The target is a Panacea domain-containing protein from Campylobacter, possibly just one domain of it: MLNYKAAIQAVDYIVKRASPDSLLDKLTILKLLFFAERYSLRKYFQSITNDQFCAMRCGPVASATYDIISFKDTVPIEQKDYAKDIISKIPPYFVKSNGSLLIRDDYDELSDTDIEALDFSIEQFGQYSSSKLIDITHKYKEWNRFEKKLRESDTSFKMEIDDFFEKTNDKTLEYSIIPDERVKISQEFYKEAIFDR

The starting design is a 91-residue minibinder: MPTLEELLEEAKEMLRELVEEGKPIALKINRIIMGLVEVARRESGETAEDAREVVKQLVRIKAAEQAPGIKDEAREVIEDLEERIERARRR

A model of the two together, with the target as the first chain:
């Protein structure tokens, strides 16, 4: 089930911490969120947002979070009302923090481990151009398995959470800071304890 | 290293605050879950089994925090935690 409050707070945290002007483009936000989710699943076996990620031509996208920060008409009114207190849409493709969340305790829908994952993402990837971020995500198994289908279609494809635990050979992407044994433990707990539905 | 009993007491207090005050659980819940994961890895027998079961319960509570009926689910988990705490004390 989507945690829309955590998703909106995570977006605000990214915008404020990754941009000195508290203004950031949607593509960069969504990629930094993806990298944070990947970290959180690998180290802590838990999603930050519980969003459904989809493979799109521009890389992985948290689909409900994308709709929320776009303020699309299909977004439930309670989620839009919560979002507009925290962030603003700045056309054509930017998001601005409204400054309503100031200190750690204001981010009360984010755990310390969620903050750790967001900080990891911002520190490792926050200085790359959006084009570079896209290229990086195209190397990961969870997106790459759809590459051919995406070239042949204008649609998107649901990503599989099990793939988020896969290794990549790109050593500049820094998931090696999470030991392989931790990733294996996380994957085991994810499969056995959490998603044996 | 927190013991199973200490982690279950922390979980119970957190869930009481949710039930009684409507306080969000996000600030505390993942640290408690990860402590229980460590108990489940390092212990055996009943202690490890209790830790794994409570991890499942807390993850379900976290995932449903914003759903109707979450306070009733949290009350059920509190009762289960009380039983597990009592067993841990007897060990």
């Amino acid at each position: 089930m989507l945690n829309y409050k955590a998703a909106i707070q995570a977006v605000d945290y990214i915008v404020k911490r990754a941009s000195p002007d508290s203004l950031l483009d949607k593509l960069t936000i969504l990629k930094l969120l993806f990298f944070a989710e990947r970290y959180s699943l690998r180290k802590y076996f838990q999603s930050i947002t519980n969003d459904q990620f989809c493979a799109m031509r521009c890389g992985p996208v948290a689909s409900a979070t994308y709709d929320i920060i776009s303020f699309k008409d299909t977004v439930p009114i309670e989620q839009k009302d919560y979002a507009k207190d925290i962030i603003s849409k700045i056309p054509p493709y930017f998001v601005k923090s409204n400054g309503s969340l100031l200190i750690r305790d204001d981010y009360d829908e984010l755990s310390d481990t969620d903050i750790e994952a967001l900080d990891f993402s911002i520190e490792q990837f926050g200085q790359y151009s959006s084009s570079k971020l896209i290229d990086i995500t195209h190397k990961y198994k969870e997106w790459n398995r759809f590459e051919k289908k995406l070239r042949e279609s204008d649609t998107s494809f649901k990503m599989e959470i099990d793939d988020f635990f896969e290794k990549t050979n790109d050593k500049t992407l820094e998931y090696s800071i999470i030991p392989d044994e931790r990733v294996k433990i996380s994957q085991e707990f994810y499969k056995e304890a959490i998603f044996d539905r | 290293m927190p013991t199973l009993e200490e982690l279950l007491e922390e979980a119970k207090e957190m869930l009481r605050e949710l039930v009684e005050e409507g306080k969000p659980i996000a600030l505390k819940i993942n640290r408690i879950i990860m402590g229980l994961v460590e108990v489940a890895r390092r212990e055996s027998g009943e202690t490890a089994e209790d830790a794994r079961e409570v991890v499942k319960q807390l993850v379900r509570i976290k995932a449903a925090e914003q759903a109707p009926g979450i306070k009733d689910e949290a009350r059920e988990v509190i009762e289960d935690l009380e039983e597990r705490i009592e067993r841990a004390r007897r060990r």

The site combines a hydrophobic patch (target Tyr44, Phe45, Ile185 and Phe189) with polar Gln46 and a partly acidic stretch from Asp108 to Thr113. The binder meets it mainly with its second and third helices. All structures and binding effects described here are computed, and none has been measured.

We begin with Ala63Gln, in the binder's third helix, where the alanine only grazes target Met1 and Asn50. The mutant is predicted to bind better and becomes the running best. Glutamine keeps those faint contacts and also brushes target Ile194. Its extra reach may help, though such light contacts hardly explain the gain.

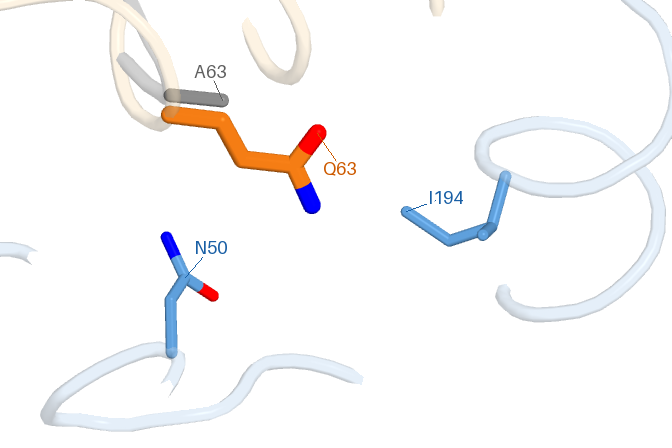
Ala63Gln near target Asn50 and Ile194, with the old side chain gray, the new one orange and target residues blue. Throughout, dashed lines are the polar contacts of just the one model drawn; some don't hold up in repeat predictions, and the text doesn't count them.

Pro24Lys replaces a binder loop residue that rests against target Asp108 and Glu109. Predicted binding is reduced, so proline stays. Lysine forms salt bridges with both acids, but binder Ala26 and Leu27 lose contacts with the same target loop. Exposed salt bridges often pay little, and proline's rigidity may matter more for positioning its neighbors.

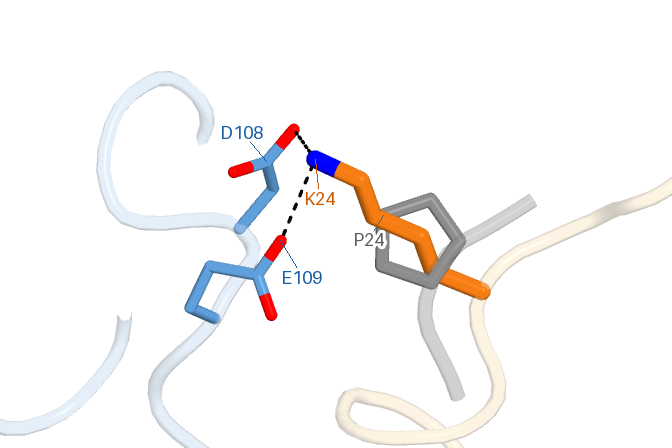
Pro24Lys beside target Asp108 and Glu109.

Val37Phe enlarges a residue in the binder's second helix that sits against target Phe45 and Phe189. The result is a large predicted loss, and valine is retained. The ring touches both phenylalanines and adds target Ile185, while binder Arg41 loses its hold on target Ile185 and Glu181. The newcomer probably crowds a space suited to something smaller.

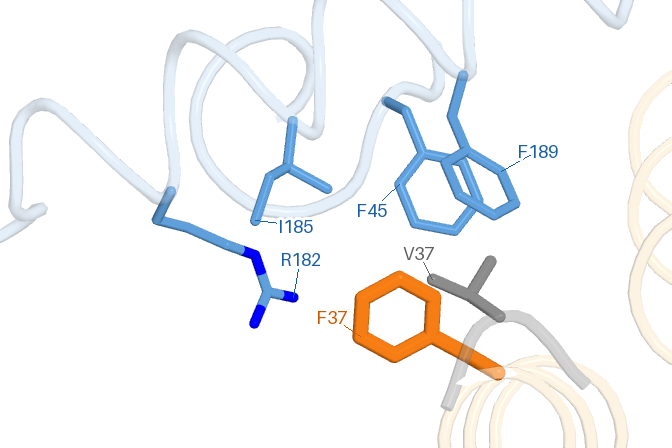
Val37Phe among target Phe45, Arg182, Ile185 and Phe189.

Next door, Glu38Arg reverses the charge of a binder residue that forms a salt bridge with target Arg182. This mutant is a much poorer predicted binder and is dropped. The arginine finds no lasting partner on the target. The likely cost is twofold: an ion pair disappears, and a positive charge now sits near another.

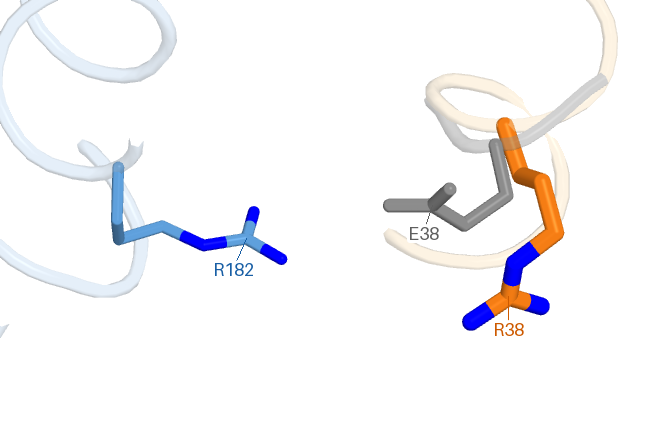
Glu38Arg near target Arg182.

Ile33Thr puts a smaller, polar side chain where the binder's second helix leans on target Phe45. Predicted binding falls sharply, so isoleucine remains. Threonine makes a hydrogen bond to target Gln46 but gives up Phe45. That bond apparently cannot repay the loss of hydrophobic cover over an aromatic ring.

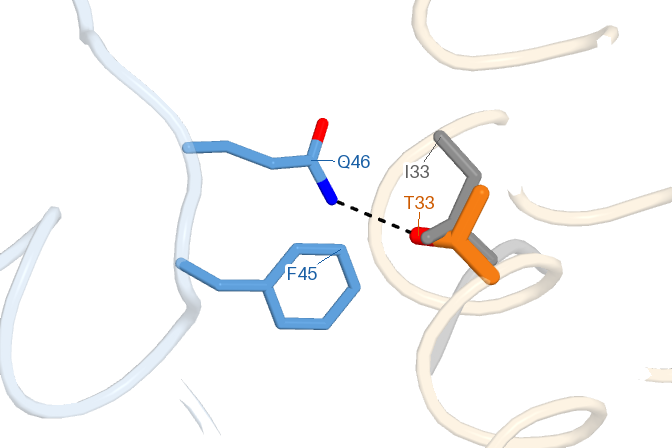
Ile33Thr beside target Phe45 and Gln46.

In the binder's third helix, Arg52Asn replaces a residue that lies against target Phe189 and pairs with target Glu192. The mutant is predicted to bind much worse and is set aside. Asparagine loses the salt bridge and scarcely reaches the ring. Arginine probably suits this spot because its long chain supplies packing and its tip supplies charge.

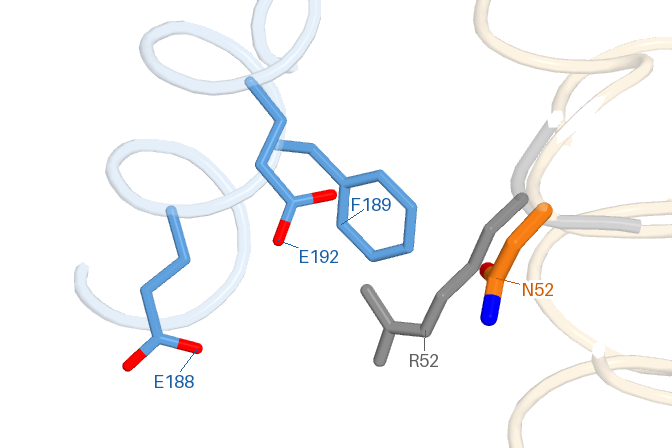
Arg52Asn near target Glu188, Phe189 and Glu192.

The next mutant combines Val37Ile, Val59His and Gln63Glu. Binder Val37 touches target Phe45 and Phe189, binder Val59 touches target Phe45 and Ala193, and binder Gln63 has only its faint contacts. Together they give a large predicted loss, and none is adopted. Isoleucine and histidine keep the old partners, and glutamate gains a salt bridge to target Arg197. However, binder Met34 loses target Phe45, and binder Asn30 loses its hydrogen bond to target Gln46. Crowding around Phe45 is plausible, but no single mutation can be blamed.

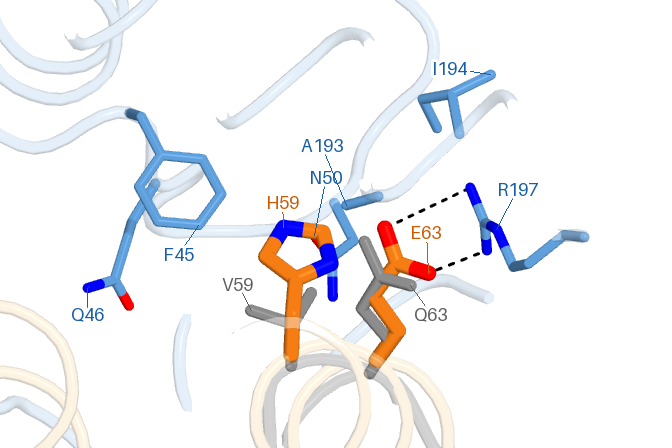
Val59His and Gln63Glu with target Phe45, Asn50, Ala193, Ile194 and Arg197.

Leu27Ala trims a residue near the start of the binder's second helix that contacts target Asp108. Predicted binding is essentially unchanged, and the running best stays as it is. Alanine only skims target Asp108 and Leu110 through Asp112. Leucine's bulk seems to contribute little against this largely polar surface.

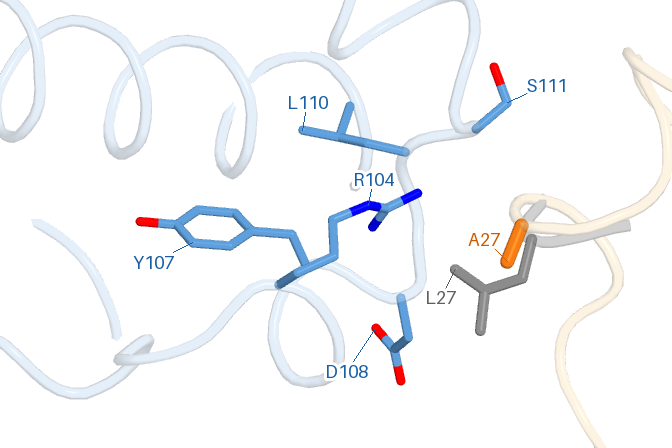
Leu27Ala near target Asp108, Leu110 and Ser111.

Met34Ile introduces a branched side chain where the binder's second helix touches target Tyr44 and Phe45. It yields a far poorer predicted binder and is not kept. Isoleucine holds Tyr44 but loses Phe45. Being shorter and less flexible than methionine, it may be unable to span both rings, and it gains no partner in exchange.

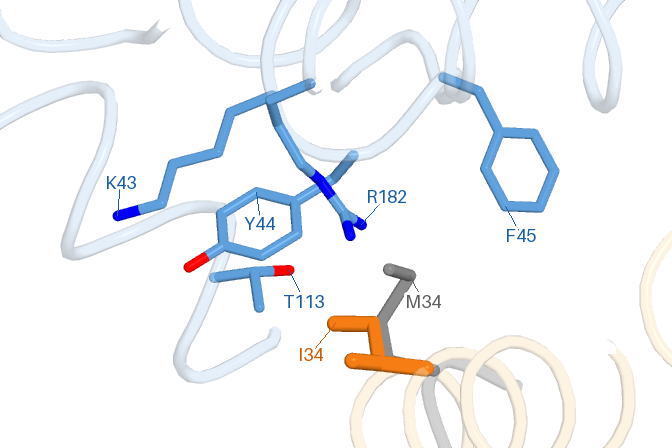
Met34Ile beside target Tyr44, Phe45 and Arg182.

Met34Asp exchanges the same methionine, with its two aromatic partners, for a short acid. This time predicted binding holds about level, and methionine stays in the running best. Aspartate also keeps target Tyr44 and loses Phe45, but it adds a salt bridge to target Arg182. Comparison with isoleucine suggests that this ion pair makes up for the missing packing.

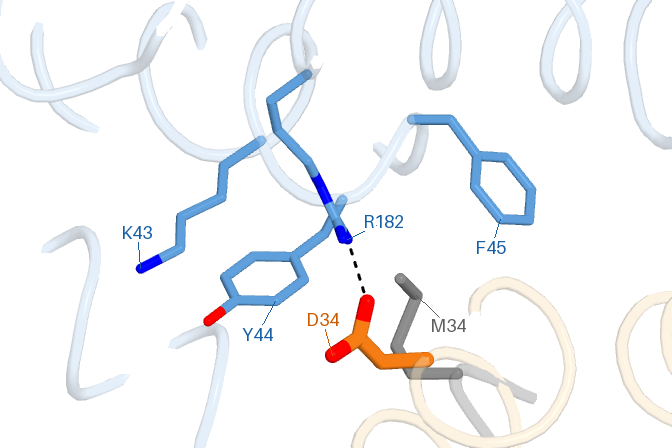
Met34Asp beside target Tyr44, Phe45 and Arg182.

Gln66Ala shortens a binder loop residue that hydrogen bonds to target Asn3 and lies against target Asn3, Tyr4 and Lys5. The outcome is a predicted loss, so glutamine is retained. Alanine makes no persistent contact. The long polar side chain probably provides a useful tether to the target's N-terminal region.

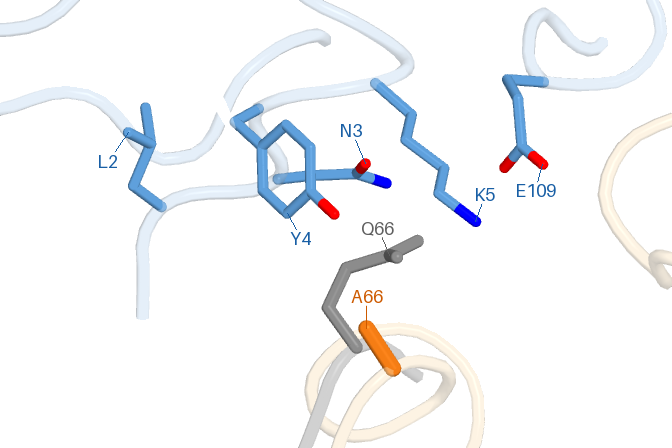
Gln66Ala near target Asn3, Tyr4 and Lys5.

Leu27Pro returns to the binder leucine that touches target Asp108. Predicted binding is improved, and this mutant becomes the running best. Proline keeps the Asp108 contact, while a few contacts elsewhere disappear, so the contacts do not explain the gain. Proline is often comfortable in the first turn of a helix and may steady the backbone here, something neither leucine nor alanine does in the same way.

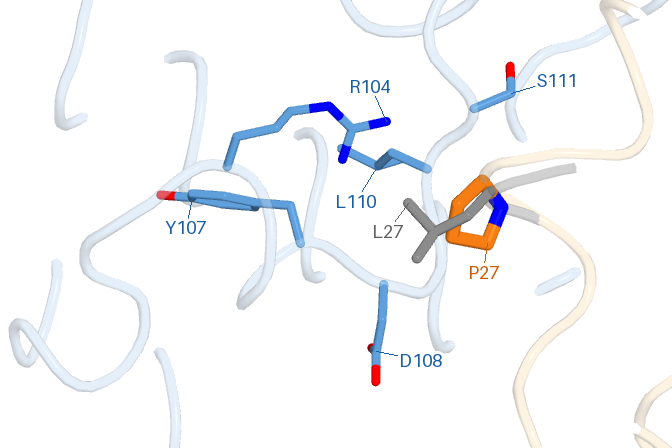
Leu27Pro near target Asp108, Leu110 and Ser111.

Ala26Leu enlarges the preceding binder residue, which sits against target Glu109. The mutant is predicted to bind far worse, and alanine stays. Leucine reaches target Glu109, Leu110 and Ser111, but binder Pro27 loses target Asp108 and binder Asn30 loses its packing against target Ser111. The larger side chain probably wedges the helix away from the target loop.

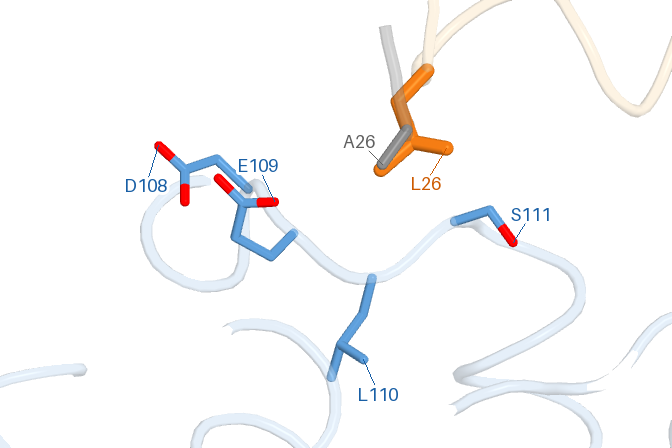
Ala26Leu against target Asp108, Glu109, Leu110 and Ser111.

Another mutant combines Leu18Phe, Arg41Lys and Gln63Glu. Leu18, in the binder's first helix, has no regular target contact. Arg41, in the second, pairs with target Glu181 and touches target Ile185, while binder Gln63 grazes target Asn50 and Ile194. The combination brings a predicted gain, and all three mutations enter the running best. Phe18 stays clear of the target, and Glu63 keeps the same faint contacts. Lys41 retains target Ile185, adds target Phe189 and moves its salt bridge to target Glu188. That is the most visible change, but the credit cannot be divided among the three.

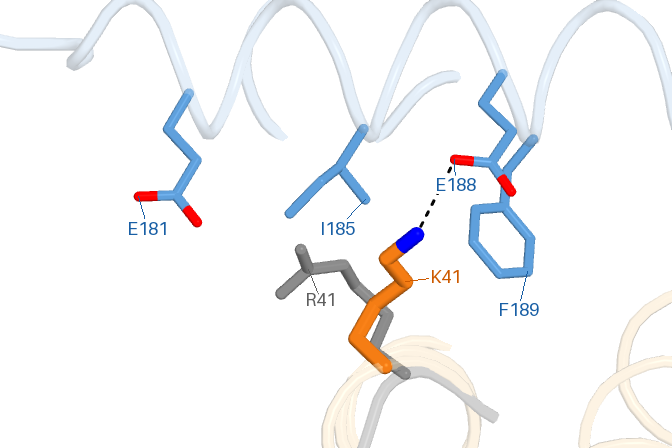
Arg41Lys among target Glu181, Ile185, Glu188 and Phe189.

Val37Leu lengthens the binder valine, which in this running best contacts target Phe189. Predicted binding is greatly reduced, and the mutation is discarded. The model cannot place this mutant on the target with confidence, so there are no new contacts to interpret. Together with the phenylalanine and the combined mutant containing isoleucine, it suggests little room for anything larger than valine.

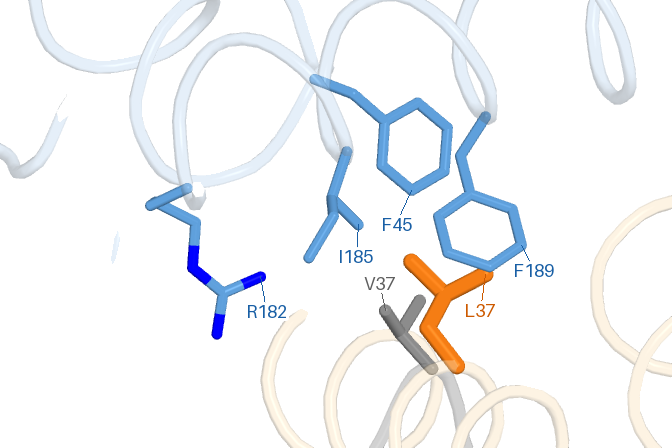
Val37Leu with target Phe45, Arg182, Ile185 and Phe189.

The best design overall carries Leu18Phe, Leu27Pro, Arg41Lys and Ala63Glu relative to the start. It is predicted to bind far better than the starting design, with a confidently modelled interface. Its sequence is: MPTLEELLEEAKEMLREFVEEGKPIAPKINRIIMGLVEVAKRESGETAEDAREVVKQLVRIKEAEQAPGIKDEAREVIEDLEERIERARRR

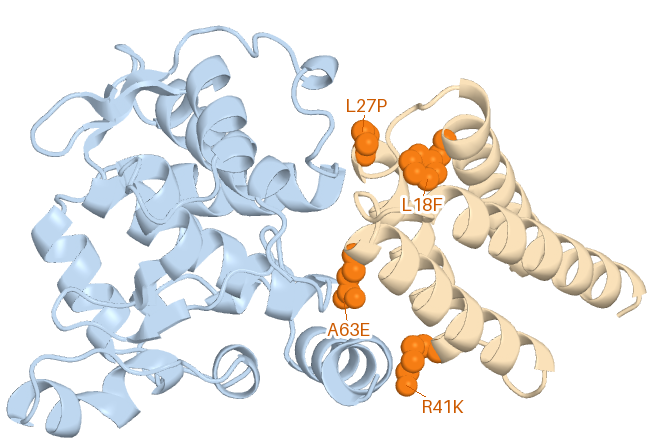
The final complex, with the target pale blue, the binder pale orange and side chains that differ from the start shown as orange spheres.

For this target, the predictions favor closely fitted hydrophobic side chains over its aromatic patch. Binder Ile33 covers target Phe45, and the compact binder Val37 meets target Phe189. Binder Met34 spans target Tyr44 and Phe45, although an aspartate that pairs with target Arg182 does about as well.

Around that patch, they favor complementary charges: an acid at binder position 38 for target Arg182, and a long basic side chain at position 52 for target Phe189 and Glu192. Binder Lys41 similarly combines packing with a salt bridge, though it was never tested alone. Near target Asp108 and Glu109, the preference is for compact or rigid binder residues, namely Pro24, Ala26 and Pro27. Binder Gln66 supplies a polar link to the target's N-terminal region, and binder Asn30, never mutated, hydrogen bonds to target Gln46, Ser111 and Thr113.

The predictions argue against extra bulk at binder positions 26 and 37, lysine at 24, threonine at 33, isoleucine at 34, a positive charge at 38, and short side chains at 52 and 66. A new salt bridge or hydrogen bond is worth having only if it repays the contacts it displaces.